The target is 8-oxo-dGTP diphosphatase from Dermacoccus.

Target sequence: MTSATPLETCLVLVTRTSDGADEVLLGRKLRGFGRSRVVAPGGKIDAGESAQEAAARELEEETGLRAQTLAPAGVLDFRFSHDALTQDMRAHVFIASDALGAVQDSDEIAGRWVRQDEIPYVEMWPDARHWMPRALAGTLRRALFVYGADGVTLERFEL

Starting minibinder sequence: MSPLEKIRAIRKRLKELFEYGDLETFGEELLKIQKEFLEVIKGLSPEEREKQIKEFRDQRGELMF

This is the structural model for those sequences.
């Protein structure tokens, strides 16, 4: 059995400065797993795609924005307890500070600009409060998050 | 029901949980589904059990997105 390979995914932190406030694009997930949580744009990396290509594609599909650059901003490893029933996940985090276009709602996410000092971590997955400030500050390299078998309880983490 | 029929029903419940489940009860319901799945697969040959575990894992990964 060859079950050691994680599900490869991406996340995009789209940032801007508006009227002196630093903002990030977040939104409520509209369908599927994690529905009703606040998330950043992202998704699976498709076969034959780089992480950067997937990030650009997911961003445009979910928000209508087109990244001009995507700066690597860290790697997140997710473990879902040590059982055989849950595939591990890896997320490649990118910063897009120069995206073009206007945010459009999609079937996946209703995106809104949020001040970086007002990020609603209580409405996000419990890992976000640990890695997102570091990614936005450019100091995240790699982090590990271990969730329980229930898929929602963060049991431990290593930054 | 046969074990495979039970597994198909469990996987339908898993899909419904991921698509429509309430945030407050999601974790408890997922644990129930997983426990039922693990019990059903005990009755399978080692080869079929491994296949069913892989398919369940793949489905879970698909449902995350």
């Amino acid at each position: 059995m060859t079950s050691a390979t994680p599900l490869e995914t991406c996340l995009v932190l789209v940032t801007r400065t508006s009227d002196g406030a630093d903002e990030v694009l977040l939104g409520r997930k509209l369908r599927g797993f994690g529905r009703s949580r606040v998330v950043a744009p992202g998704g699976k990396i498709d076969a034959g795609e780089s992480a950067q290509e997937a990030a650009a594609r997911e961003l445009e599909e979910e928000t209508g924005l087109r990244a001009q650059t995507l700066a690597p901003a860290g790697v997140l490893d997710f473990r879902f307890s040590h059982d055989a029933l849950t595939q591990d996940m890896r997320a490649h985090v990118f910063i897009a500070s120069d995206a073009l276009g206007a945010v459009q709602d999609s079937d996946e996410i209703a995106g809104r600009w949020v001040r970086q000092d007002e990020i609603p971590y209580v409405e996000m997955w419990p890992d976000a409060r640990h890695w997102m400030p570091r990614a936005l500050a450019g100091t995240l390299r790699r982090a590990l998050f271990v969730y329980g078998a229930d898929g929602v309880t963060l049991e431990r983490f290593e930054l | 029901m046969s074990p495979l029929e039970k597994i198909r029903a469990i996987r339908k419940r898993l899909k419904e949980l991921f698509e429509y489940g309430d945030l407050e009860t999601f974790g408890e319901e997922l644990l129930k589904i997983q426990k039922e799945f693990l019990e059903v697969i005990k009755g399978l040959s080692p080869e079929e059990r491994e296949k069913q575990i892989k398919e369940f894992r793949d489905q879970r990964g698909e449902l995350m997105f």

All structures and effects described here come from computational predictions of the binding interface, not from measurements.

The first variant is L23->I, in binder helix 2, where the leucine packs against target R37. The mutation leaves predicted binding essentially unchanged. Isoleucine keeps the contact, suggesting that either aliphatic shape suits it. The starting design remains the parent, the best design so far, on which the next variant is built.

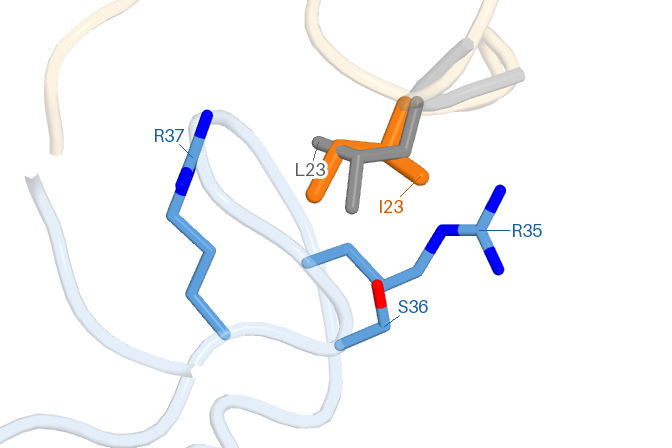
L23->I near target R35, S36 and R37, with the old side chain in gray, the new one in orange and target residues in blue. Here and below, any dashes link polar atoms that lie close in one sampled model; a bond that most other predictions lack is treated as absent in the text.

F26->V and F65->V together replace two aromatic rings. F26, in helix 2, contacts target F33 and V152, while F65, in the terminal loop, rests on target L7, T9, G43, K44 and M89. The modelled interface binds about as well as before, and the parent stays. V26 no longer reaches V152, nor V65 M89, and binder Q34 loses its hydrogen bond to target A149. The contacts do not explain why these losses are tolerated.

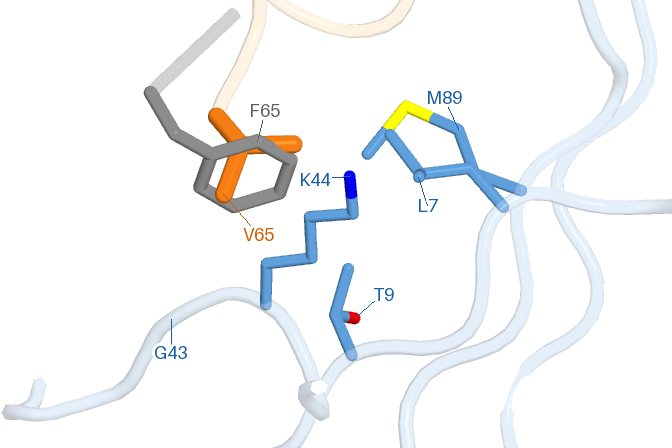
F65->V with target L7, T9, G43, K44 and M89.

G27->Q adds a side chain in helix 2, where the glycine only grazes target D150 and V152. The variant is predicted to be strongly affinity-lowering and is discarded. It yields no reliable bound structure, so the cause is uncertain, although there may be too little room for glutamine.

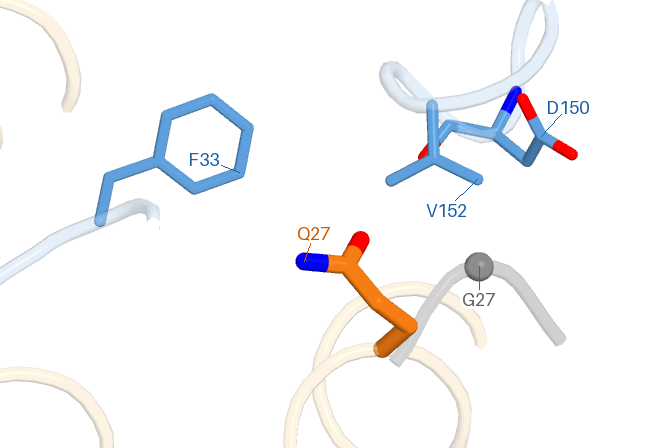
G27->Q with target F33, D150 and V152.

L30->Y changes a helix 2 leucine that lies against target D150. In the modelled complex, the variant binds more favorably and becomes the parent. Tyrosine keeps the D150 contact, extends to target G151 and hydrogen-bonds to target T86, while binder R60 loses its own bond to T86. A longer side chain with a polar tip probably helps by bridging these two target loops.

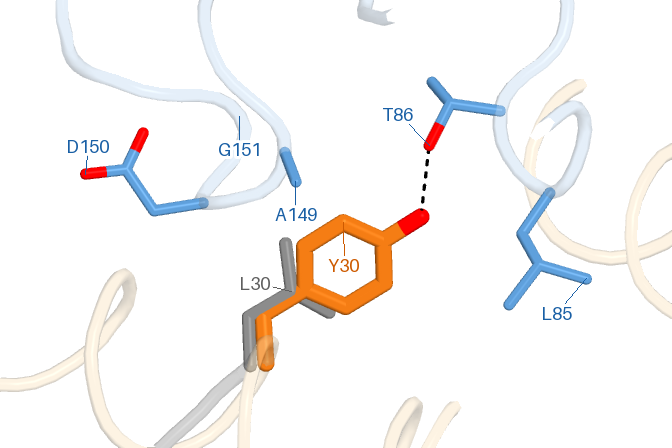
L30->Y with target L85, T86, A149, D150 and G151.

The next variant combines E19->L in helix 1 with F56->I in helix 3. The backbone of E19 hydrogen-bonds to target R35, and F56 packs against target L85. The predicted effect is weaker binding, so neither mutation is kept. Both contacts persist, but binder L38 and I53 lose touch with L85, and binder Y30 shifts from target T86 to D83 and L85. Disturbed packing around L85 may be responsible, though the two mutations cannot be separated.

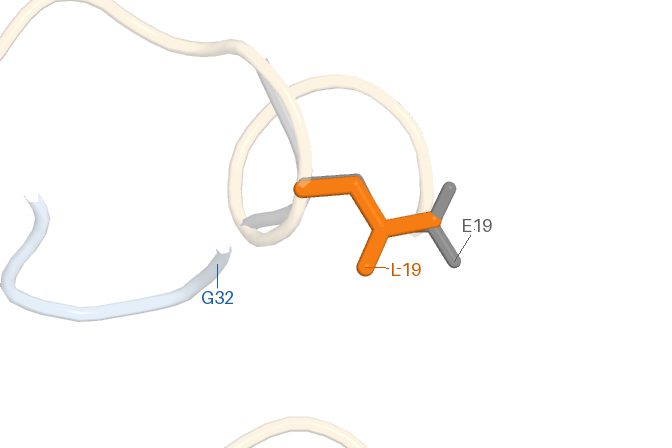
E19->L beside target G32.

R60->K shortens a basic side chain in helix 3 that rests on target T86. Set against the parent, its predicted binding is inferior, and it is dropped. Lysine keeps the contact and adds a hydrogen bond to T86, while binder R57 stops packing against target A84. These changes do not clearly explain the result, but an added hydrogen bond evidently does not guarantee a gain.

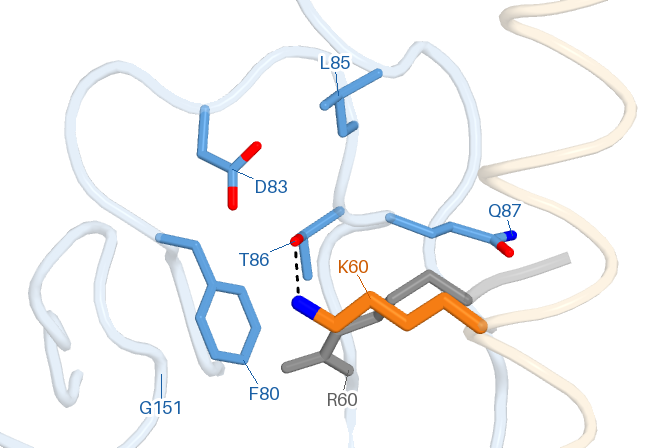
R60->K with target F80, D83, L85, T86, Q87 and G151.

E19->D shortens the helix 1 glutamate whose backbone bonds to target R35. The mutation leaves computed binding about the same and is not adopted. The bond survives, as it does with leucine, consistent with a contact that needs no particular side chain.

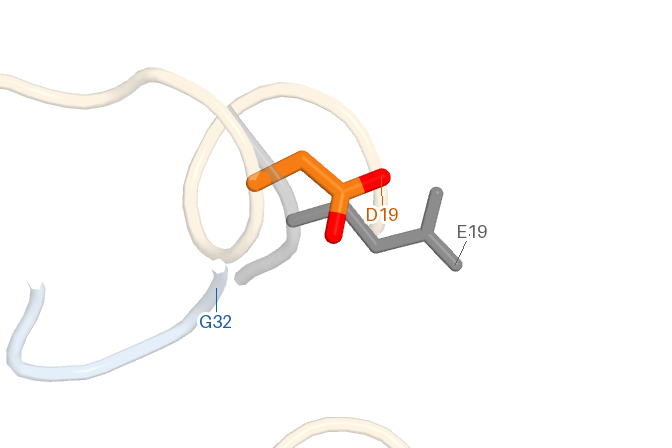
E19->D beside target G32.

F18->Y is paired with Q34->D. F18, in helix 1, packs against target F33 and shares a backbone hydrogen bond with it. Q34, in helix 2, touches target L85 and bonds to the backbone of target A149. The interface is predicted to bind far worse, and the pair is rejected. Y18 retains the contacts of F18, whereas D34 loses those of Q34 and sits close to target D83. Repulsion between these carboxylates is a plausible cause, although a cost from Y18 is not excluded.

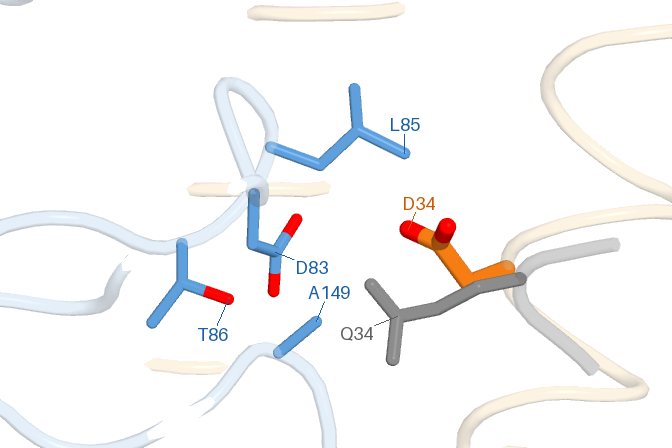
Q34->D with target D83, L85, T86 and A149.

Q34->K places a positive charge at the same position, where glutamine contacts target L85 and A149. The variant is predicted to be affinity-enhancing and becomes the parent. Lysine preserves both interactions, packs against target D83 and forms a salt bridge with it. The gain probably comes from complementing this charge without giving up existing contacts.

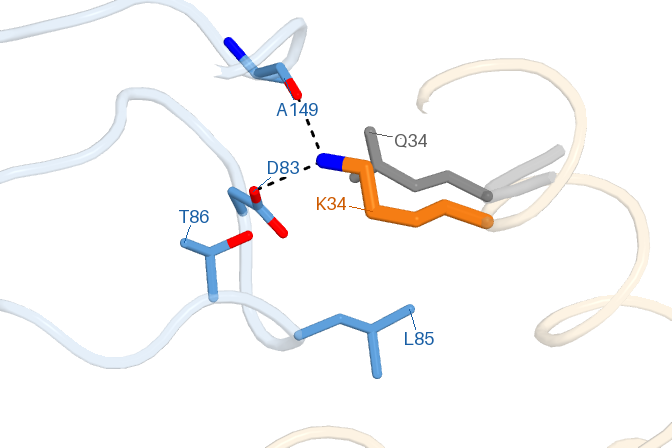
Q34->K with target D83, L85, T86 and A149.

Y30->L restores the original leucine, and M64->R accompanies it in the terminal loop. In the parent, Y30 contacts target T86 and D150, and M64 packs against target F33 and M89. The modelled variant binds less favorably and is set aside. L30 cannot hydrogen-bond to T86. R64 keeps F33 but leaves M89, reaching target W125 and the backbone of G151. Losing the tyrosine probably contributes, given its earlier benefit, while the effect of arginine is not isolated.

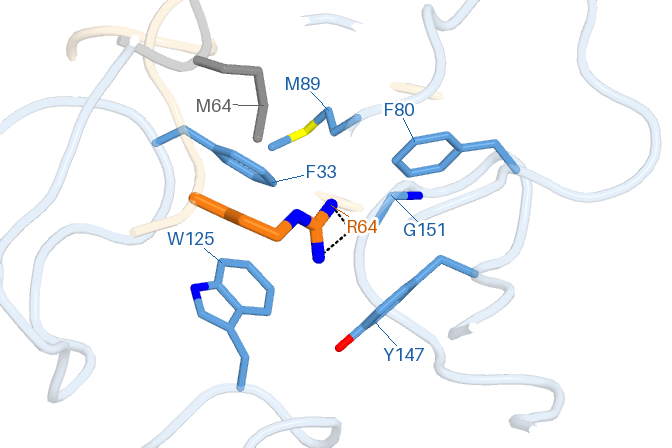
M64->R with target F33, F80, M89, W125, Y147 and G151, with the old binder laid onto the new pose.

F26->V is now made alone, removing the ring that contacts target F33 and V152. Binding is expected to get weaker, so F26 stays. Valine again loses V152, and new contacts elsewhere, including a salt bridge from binder E62 to target K44, apparently do not compensate. Reduced hydrophobic packing may be the cause, but the neutral result alongside F65->V in the starting design suggests that the cost depends on context.

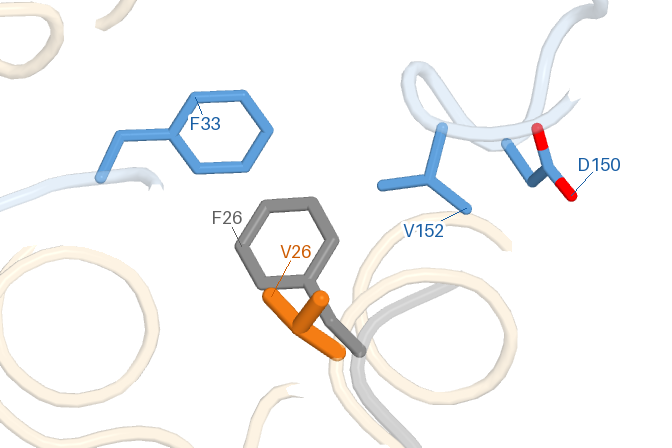
F26->V with target F33, D150 and V152.

K34->H replaces the helix 2 lysine that pairs with target D83 and contacts L85 and A149. Its computed binding is inferior to that of the parent, and lysine is retained. Histidine touches L85 and hydrogen-bonds to D83, but the salt bridge and the A149 bond disappear, as does the bond from binder Y30 to target T86. A shorter, mostly neutral side chain seems a poor substitute here.

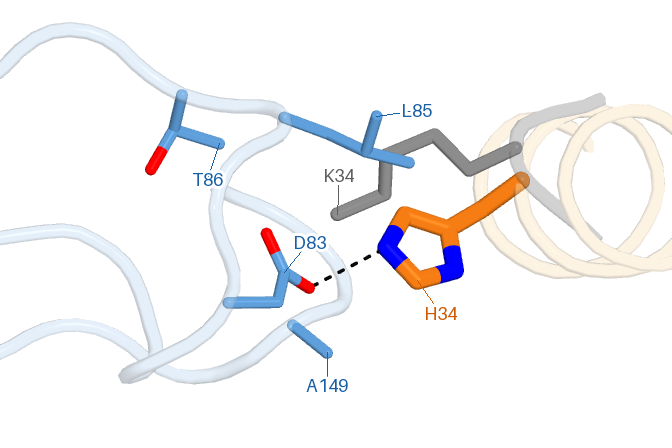
K34->H with target D83, L85, T86 and A149.

R60->T and G61->S alter neighbors in helix 3, where R60 rests on target T86 and G61 makes only marginal contact with target L7. The pair strengthens predicted binding, and this variant becomes the parent. T60 hydrogen-bonds to the backbone of target Q87, S61 packs against Q87, and the backbones of binder S61, E62 and M64 all bond to target K44. Binder F65 loses target L7, and binder K34 no longer packs on target D83 but keeps the salt bridge. The end of the binder appears better anchored, though neither mutation can be credited alone.

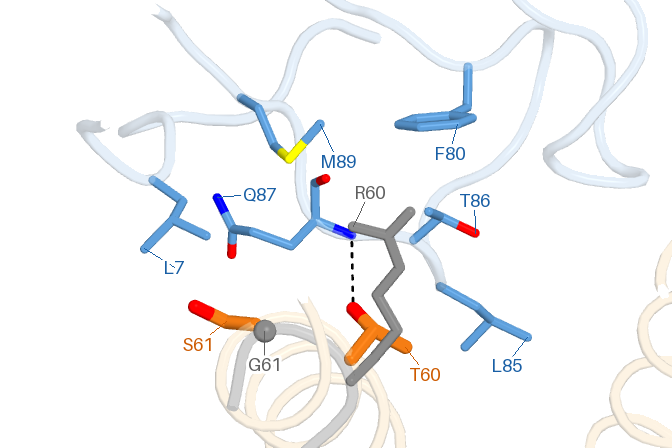
R60->T and G61->S with target L7, F80, L85, T86, Q87 and M89.

M64->L changes the loop methionine, which now packs against target L7, F33, F80 and M89 and bonds through its backbone to K44. The modelled interface binds much as before, and the parent stays. Leucine keeps all of these except F80, while binder T60 gains contact with target T86. Similar size and hydrophobicity probably account for the tolerance.

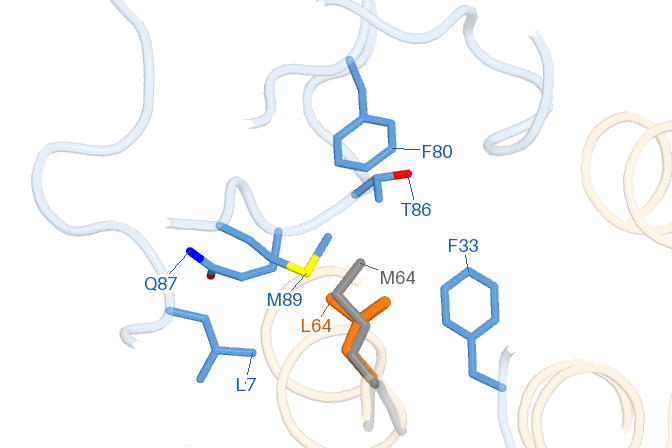
M64->L with target L7, F33, F80, T86, Q87 and M89.

T60->H and M64->R replace the threonine bonded to target Q87 and the methionine in that hydrophobic cluster. The variant is predicted to be strongly affinity-lowering and is not kept. H60 touches target T86 but loses the Q87 bond. R64 keeps target F33, F80 and M89 but loses L7, and the backbone bonds from binder positions 62 and 64 to target K44 disappear. Lost anchoring and a charge among nonpolar residues may both contribute.

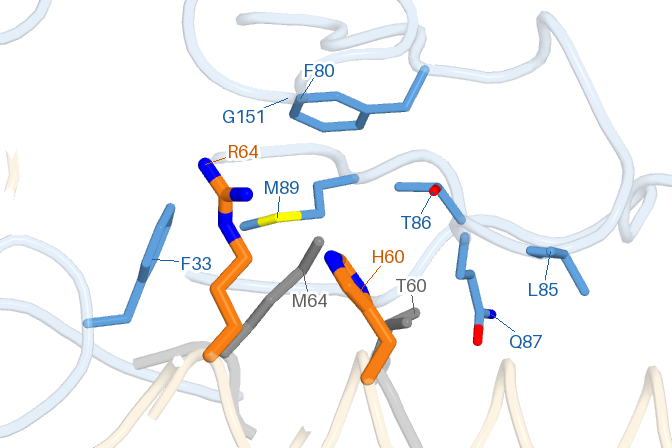
T60->H and M64->R with target F33, F80, L85, T86, Q87, M89 and G151.

K34->N is combined with F65->Q. K34 contacts target D83, L85 and A149, and the terminal F65 lies across target T9, G42, G43 and K44. The modelled variant binds far less favorably, leaving the parent in place. N34 keeps L85 and A149 but lacks the salt bridge, and Q65 touches only K44. Hydrogen bonds from binder F18, T60 and S61 to target F33, Q87 and K44, respectively, are also lost. The missing charge and reduced terminal packing are both plausible causes.

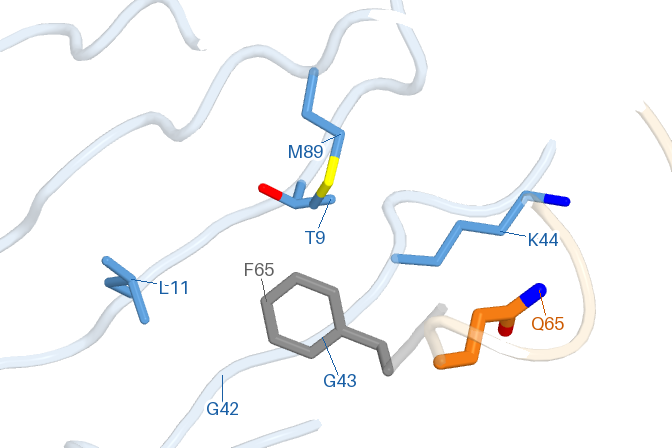
F65->Q with target T9, L11, G42, G43, K44 and M89.

The best design overall carries L30->Y, Q34->K, R60->T and G61->S. It is predicted to bind far better than the starting design, and its interface is modelled with confidence.

Final sequence: MSPLEKIRAIRKRLKELFEYGDLETFGEEYLKIKKEFLEVIKGLSPEEREKQIKEFRDQTSELMF

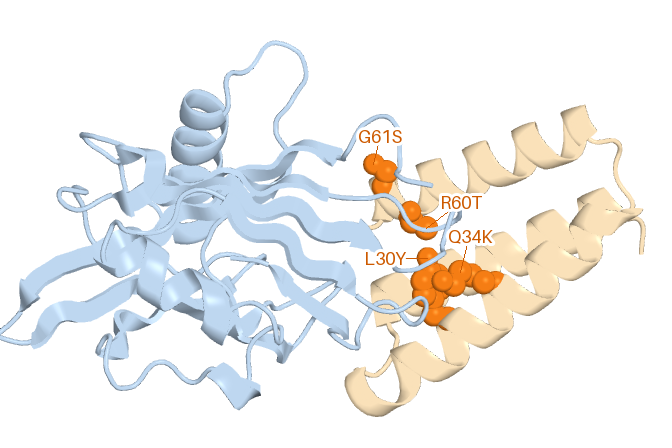
The final complex, with the target in pale blue, the binder in pale orange and side chains that differ from the start as orange spheres.

Against this target, the predictions favor a long, positive side chain at binder position 34 to pair with target D83, and tyrosine at 30 to link target T86 and D150. They favor threonine and serine together at 60 and 61, beside target Q87 and K44. The hydrophobic contacts come from binder F18 and F26 on target F33, binder F37, L38, I53 and F56 around target L85, and methionine or leucine at 64. Position 65 appears to suit a nonpolar residue, while 23 accepts isoleucine and 19 accepts aspartate. The predictions disfavor glutamine in place of G27, valine alone at 26, lysine at 60 and histidine at 34. On the less certain evidence of paired mutations, they also argue against aspartate or asparagine at 34, histidine at 60, arginine at 64, glutamine at 65, and leucine at 19 combined with isoleucine at 56.